# A nanobody against cysteine desulfurase

The target is cysteine desulfurase: MEFTKTVQISGDKDKYTISPEIKKYALLDLGFEQTNRGNFEYLGSLDTDNPFKPVARLRILINSDLDGFKMETLSGNGLRKINIFNHQRAAEFIQQYHYILDEMVARQIFTK

The starting nanobody, numbered sequentially along its chain: EVQLVESGGGVVQPGGSLRLSCAASGFSIFYVTVSWVRQAPGKGPEWVSSIFSFNGKIMYADSVKGRFTISRDNSKNTLYLQMNSLRPEDTALYYCAKDTGAGGAFRRSSQGTLVTVSS

Modelled complex:
């Protein structure tokens, strides 16, 4: 998957675009961690019922130049892509997904 | 640099109380789930309590419900655990753990604070 300015994951009505106002300090504050290659990775839980073994996670990888990203939803161990919009617990995961993305919009990481 | 520093442990008698603190730096505890975890001697880690990021949902292990209270102070970027009605089985090393996103969500990255409950 290539870095792009705009991402829409399968099943989501919303599209997200890297904000021109994006700042490193906001990424770190939100819990992104810088990778060995200088990219910034967010990997958070979409499952608020089980802090030990979440069923679903959200991964966002922003490139080091802060002008492109990748986004995917994953199984709880992070090894497999899953479709949260077609899942037994979709409503719960989608709600948490939108909570996270709405805050990233408010913090000027993305626009939608 | 991500850091978590625990304090407030000690020796108390059964029925006593302690308040633990976990000071976080390098990220905001509002946006990232941080949990209390404990590990008794010779045992594996046991999840105690969490405040989930964004929606603020609070969860407790059944073994501590009604006795322990988790809270946070976002202005100090600090998580707390108020422990009341302590029992000898609460004896453990207590630490806080940031959700790292990887499978195996509770990785200890700090020394923790020791709680000993004995008469």

All structures and effects on binding described here are computed predictions, untested at the bench.

## Contacts with the target's helices and Pro51 loop

The first round changes binder Phe27 to Arg, Ser50 to Ile, Lys57 to Tyr and Ala105 to Gln, and the modelled interface deteriorates sharply. Lys57 starts with a salt bridge to target Asp49, which tyrosine cannot form, while the other three only graze the target. The variant cannot be placed reliably, so the cause stays open.

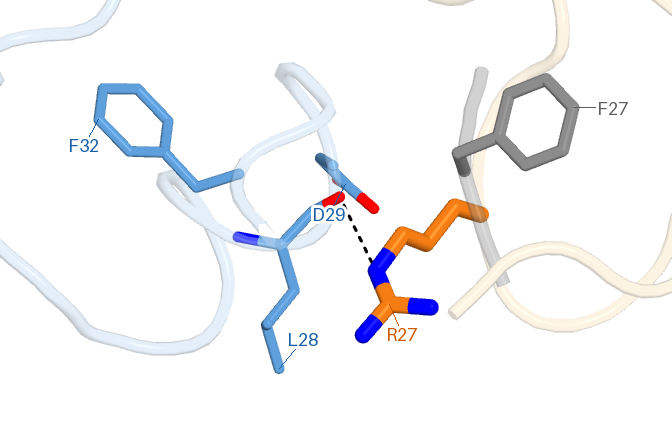
Phe27 to Arg, with the old side chain gray, the new one orange, and target Leu28, Asp29 and Phe32 blue. Dashes in these pictures mark polar contacts in a single prediction; only those that persist from model to model count as bonds in the text.

With binder Tyr31 to Ile and Thr100 to Val, the modelled interface again deteriorates greatly, leaving no dependable binding geometry. Tyr31 lies against target Asp29 and Leu30 and hydrogen-bonds to target Glu103 and Arg107, whereas Thr100 just brushes target Leu43. Losing the ring may matter, though the valine could contribute.

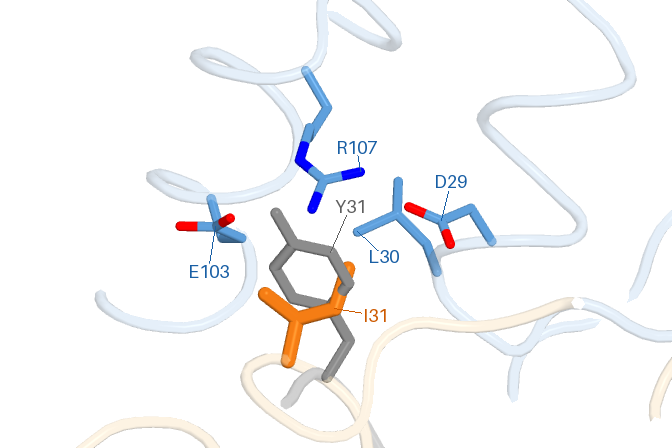
Tyr31 to Ile beside target Asp29, Leu30, Glu103 and Arg107.

Changing binder Phe52 to Arg and Asp99 to Trp brings another large deterioration. The pair removes a ring resting on target Thr48 and Pro51 and a salt bridge to target Arg57. Either loss could explain why no convincing complex emerges.

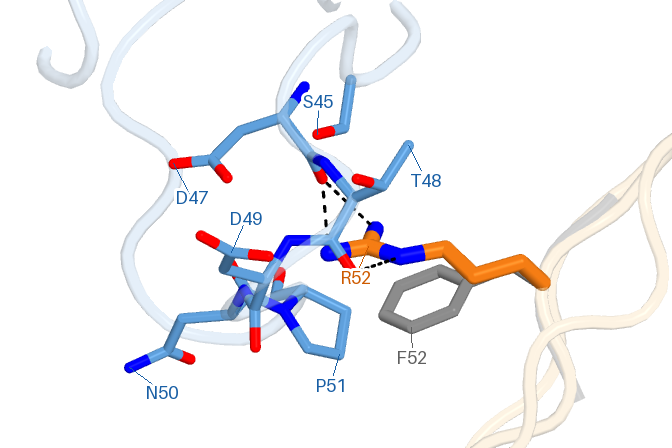
Binder Phe52 to Arg near target Ser45 and the loop from Asp47 to Pro51.

The next round combines binder Tyr31 to His, Phe52 to Trp, Asn55 to Gly and Gly103 to Ser, and the modelled interface deteriorates. Both packing rings change size, and the side chain lying on target Tyr99 disappears; Gly103 only skims target Asn77. The new contacts are too uncertain to interpret.

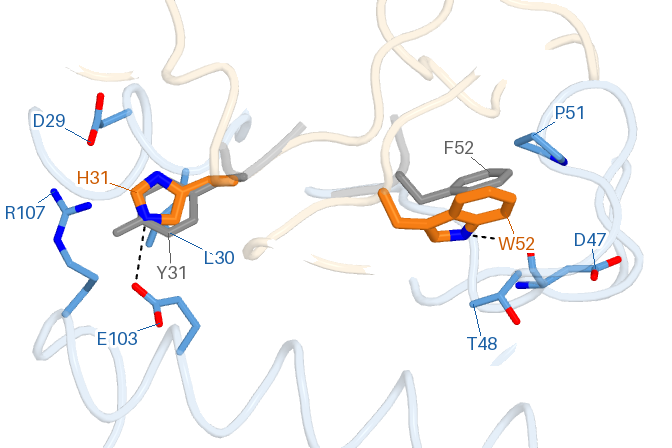
Binder Tyr31 to His and Phe52 to Trp, with target Leu30, Thr48, Pro51, Glu103 and Arg107.

Binder Val32 to Asp with Ser50 to Gly also makes the modelled interface deteriorate. Val32 lightly touches target Leu30 and Gly31, as Ser50 does target Pro51. A charge may be costly in the valine's place, but no trustworthy structure confirms this.

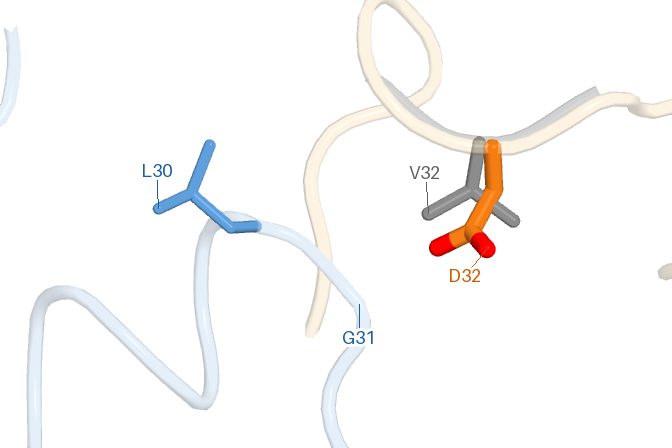
Val32 to Asp beside target Leu30 and Gly31.

When binder Tyr31 to His and Asn55 to Gly are joined by Lys57 to Thr and Ala105 to Glu, the modelled interface deteriorates and the binder's placement is unresolved. The substitutions alter residues touching both target helices and the loop at Asp49, so none can be singled out. The starting nanobody remains the current lead.

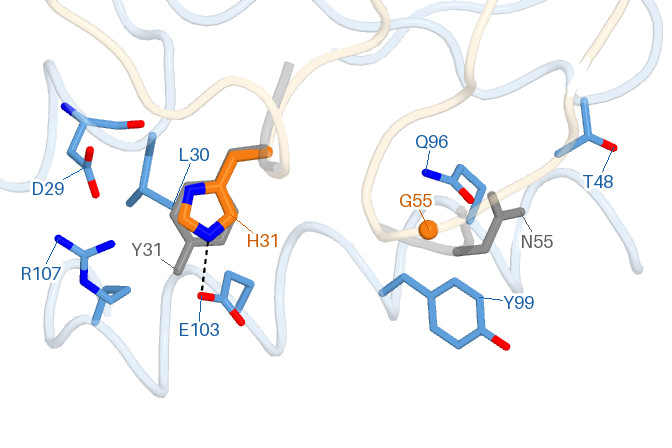
Tyr31 to His and Asn55 to Gly, with target Asp29, Leu30, Tyr99, Glu103 and Arg107.

Binder Lys57 to Glu and Phe106 to Tyr leave the modelled interface about as it was, and neither is kept. The salt bridge to target Asp49 goes, and Tyr106 holds on to target Phe52 but not Pro51. Tolerance of a charge reversal suggests that this bridge is dispensable.

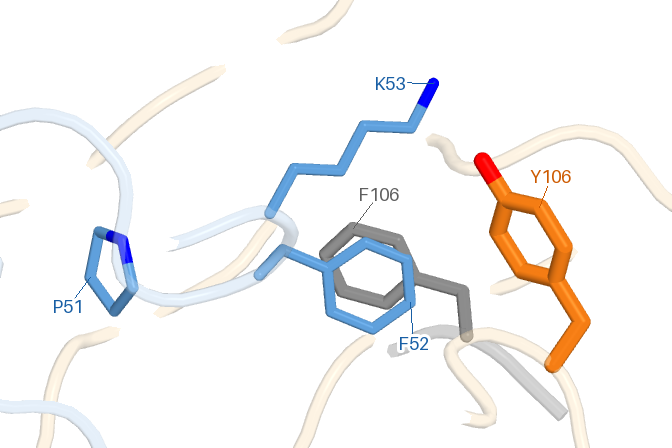
Phe106 to Tyr with target Pro51, Phe52 and Lys53.

Pairing binder Tyr31 to Phe with Ser50 to Gly makes little difference, so the current lead stands. Phe31 lacks the tyrosine's hydrogen bonds but still lies against target Leu30 and Glu103. Gly50 grazes target Phe52, and packing elsewhere is partly gained, partly lost. The ring at position 31 seems to matter more than its hydroxyl.

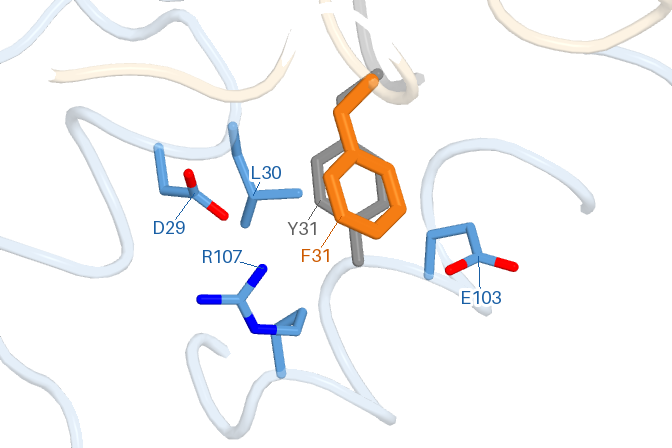
Tyr31 to Phe among target Asp29, Leu30, Glu103 and Arg107.

## The Leu43 strand and the Tyr99 helix

Binder Asn55 to Phe and Thr100 to Gly come next, and the modelled interface improves. Phe55 takes over the contact with target Tyr99, and Gly100 forms a backbone-to-backbone hydrogen bond with target Leu43, which threonine scarcely reached. The binder shifts, gaining packing between its Val37 and target Phe52, plus hydrogen bonds from Lys98 and Asp99 to the backbone of target Gly31 and Ser45. Its Gly101 loses a bond to target Arg57. Glycine's flexibility plausibly lets the loop settle against the strand, although neither substitution is tested alone. Both enter the current lead.

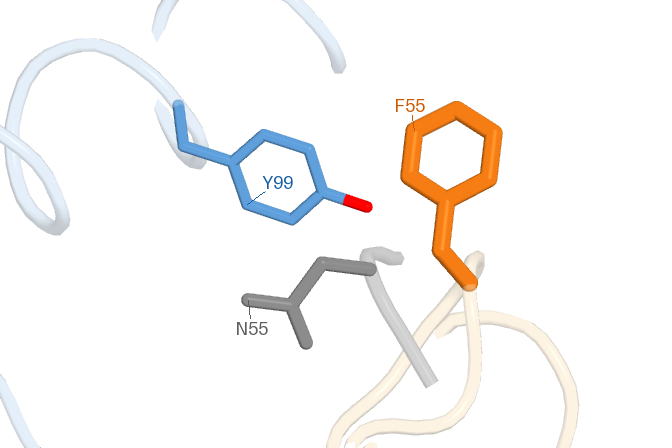
Asn55 to Phe at target Tyr99, with the old binder laid onto the new pose.

Under binder Thr33 to Val, Ser50 to Met, Phe54 to Ala and Gly101 to Arg, the modelled interface deteriorates severely. Arg101 gains a salt bridge to target Glu33 and Met50 rests on target Pro51, while Val33 makes no lasting contact. However, Ala54 trades packing against target Tyr99 and Glu103 for a backbone hydrogen bond, binder Phe52 leaves target Pro51, and the bond to target Leu43 breaks. These losses appear to outweigh the gains.

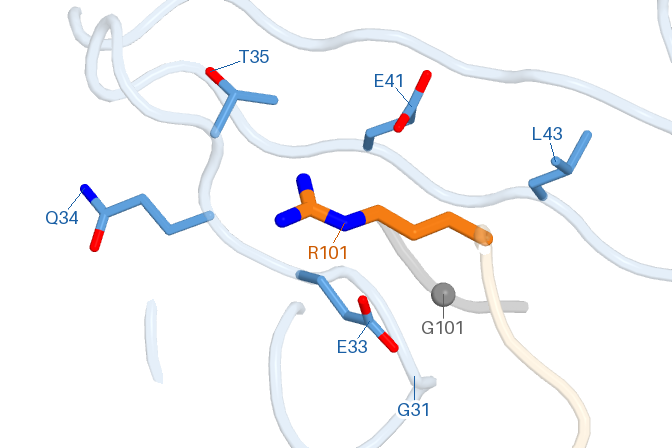
Gly101 to Arg near target Glu33, Glu41 and Leu43.

A round of binder Tyr31 to Phe, Val34 to Met, Phe52 to Met and Phe54 to Leu improves the modelled interface, and all four are carried forward. Flexible Met52 keeps target Thr48 and Pro51 and also reaches Gln96. Phe31 gives up a hydrogen bond to target Arg107 but adds packing against Glu103, Leu54 preserves contact with target Tyr99 and Glu103, and position 34 still has no steady partner. Elsewhere, binder Ser50 settles on target Pro51 and the Gly104 backbone bonds to target Arg57. Better nonpolar fit is a likely explanation, with credit going to the set.

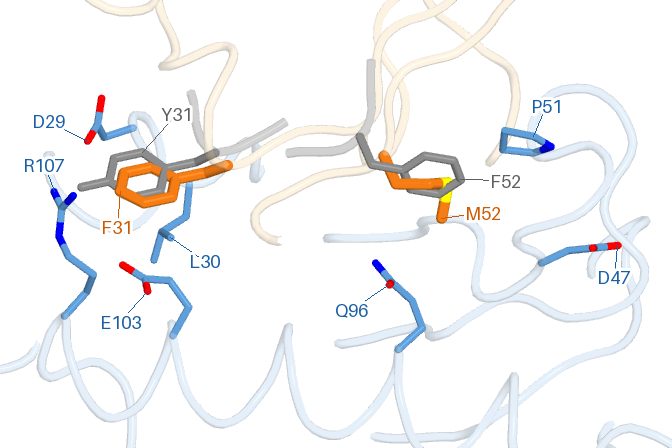
Binder Tyr31 to Phe and Phe52 to Met, with target Asp29, Leu30, Pro51, Gln96, Glu103 and Arg107.

## The binder's CDR3 loop and its surroundings

Changing binder Gly100 to Met and Gly101 to Leu makes the modelled interface deteriorate steeply. Both new residues make backbone hydrogen bonds to target Arg57, but Met100 abandons target Leu43 for Pro51 and Phe52. The binder moves, and despite a new salt bridge to target Glu41, its Asp99 ends up near the like-charged target Glu33. Bulky side chains seem to pull the loop out of register with the strand.

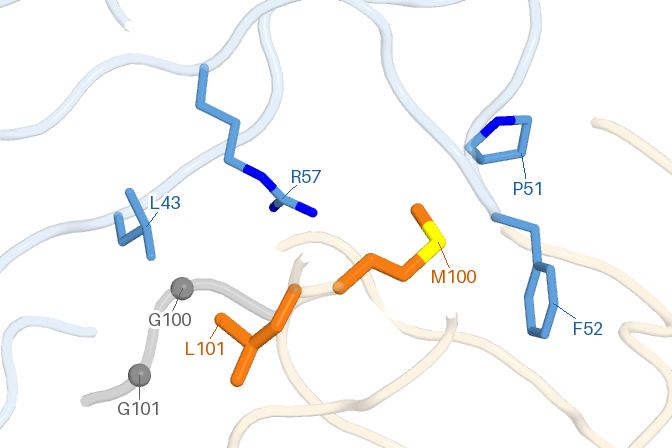
Gly100 to Met and Gly101 to Leu with target Leu43, Pro51, Phe52 and Arg57, the old binder overlaid on the new pose.

Binder Ser50 to Thr, Met52 to Leu, Ala102 to Phe and Gly103 to Asn together cause a large deterioration. Phe102 finds new packing against target Leu43, Arg57 and Gly78, Thr50 stays on target Pro51, and Asn103 has no stable contact. Leu52 retains only target Thr48, and binder Thr33 and Phe106 also lose target Pro51. Uncovering that proline may cost more than the added ring supplies.

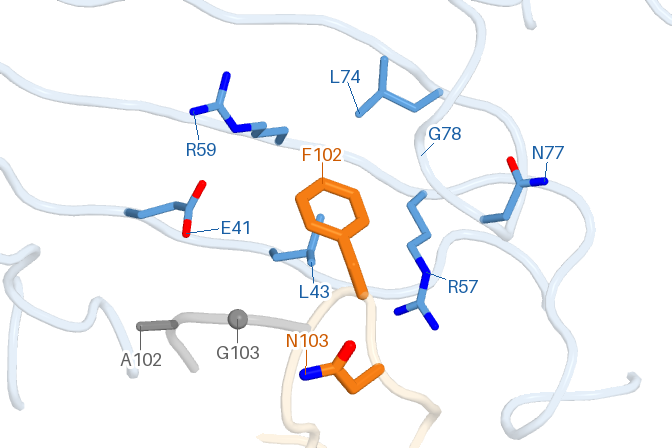
Ala102 to Phe and Gly103 to Asn near target Glu41, Leu43, Arg57 and Gly78, the old binder overlaid on the new pose.

With binder Phe55 to Ser and Gly104 to Ala, the modelled interface improves, and both join the current lead. Ser55 still lies on target Tyr99, while Ala104 loses the backbone bond to target Arg57 and only brushes that residue and Leu43. The contacts do not explain the gain.

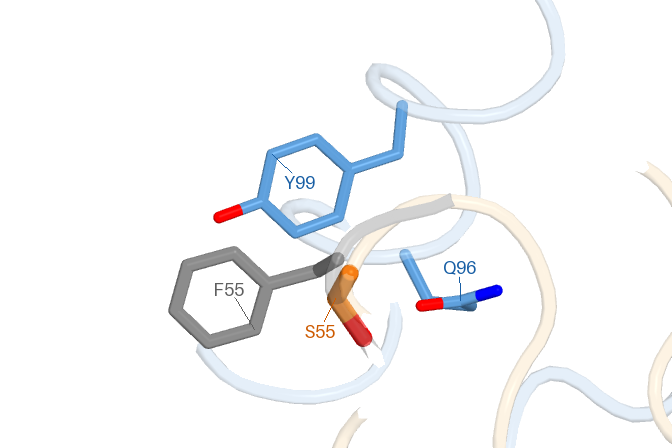
Phe55 to Ser beside target Gln96 and Tyr99.

After binder Ser28 to Asn and Asp99 to Gly, the modelled interface deteriorates greatly, with no reliable placement. Ser28 bonds to target Asp29 through its backbone, which asparagine could in principle preserve. Asp99 sits against target Gly44 and hydrogen-bonds to the Ser45 backbone, making the loss of its side chain the likelier cause.

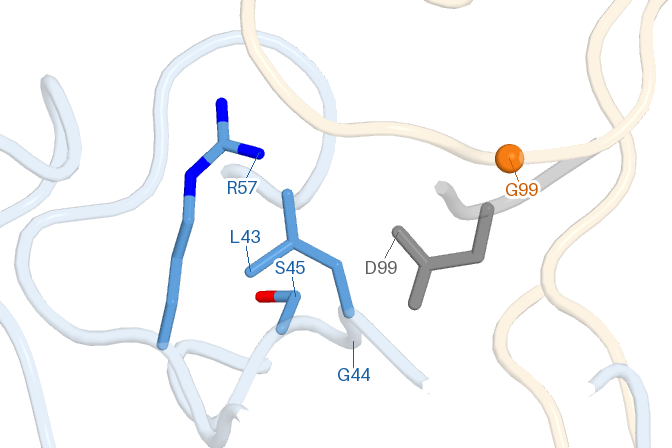
Asp99 to Gly with target Leu43, Gly44, Ser45 and Arg57.

Substituting binder Ser50 to Arg and Arg107 to Lys makes the modelled interface deteriorate sharply. In the current lead, Ser50 fits against target Pro51 and binder Arg107 forms a salt bridge with target Glu33. Lysine keeps the charge, so crowding by Arg50 is a reasonable suspicion, but the predicted complex is too uncertain to show it.

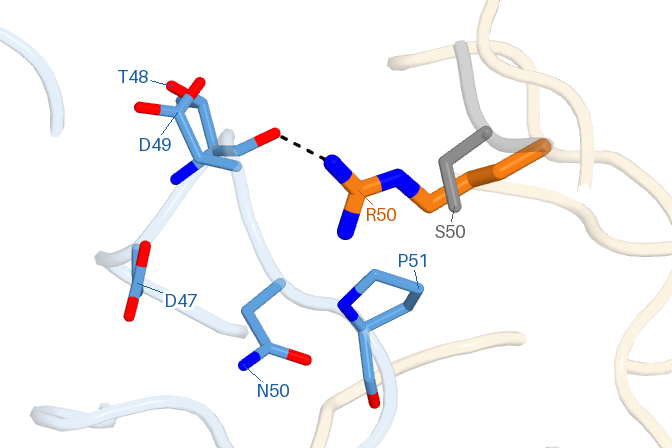
Ser50 to Arg at the target loop from Asp47 to Pro51.

## What the target asks of a binder

The best design carries Tyr31 to Phe, Val34 to Met, Phe52 to Met, Phe54 to Leu, Asn55 to Ser, Thr100 to Gly and Gly104 to Ala. Its modelled interface is confidently predicted and greatly improved over the start.

Its sequence: EVQLVESGGGVVQPGGSLRLSCAASGFSIFFVTMSWVRQAPGKGPEWVSSIMSLSGKIMYADSVKGRFTISRDNSKNTLYLQMNSLRPEDTALYYCAKDGGAGAAFRRSSQGTLVTVSS

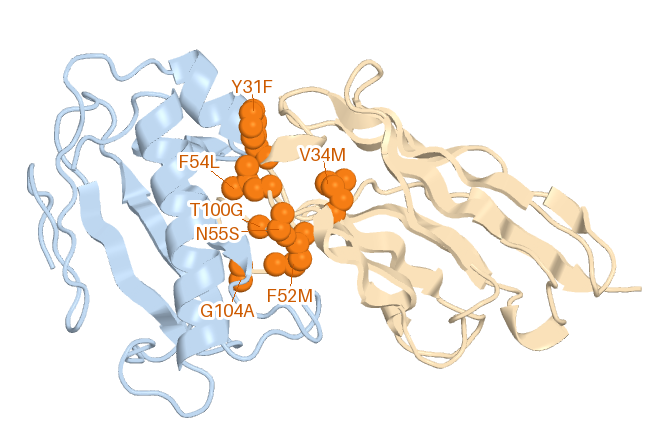
The final complex, with the target pale blue, the binder pale orange and side chains that differ from the start as orange spheres.

On the target's helices, the predictions favor nonpolar packing: a six-membered aromatic ring at binder position 31 against Leu30, Glu103 and Arg107, and leucine or phenylalanine at binder position 54 against Tyr99. Serine suffices at 55. Around target Pro51 and Phe52, they favor a close cover of binder Thr33, Val37, Trp47, a small Ser50 and an aromatic residue at 106, with Met52 extending to target Gln96.

Along the target's strands, they favor backbone hydrogen bonds from a slim binder loop, with Gly100 pairing with target Leu43, Ala102 and Gly103 bonding to target Glu41, and the Asp99 side chain reaching target Ser45. Binder Lys98 and Arg107 supply positive charge for target Glu33. The predictions disfavor combinations that add bulk at binder positions 50 or 100 to 103, remove Asp99, or strip packing from target Pro51, even when they offer a new contact in exchange.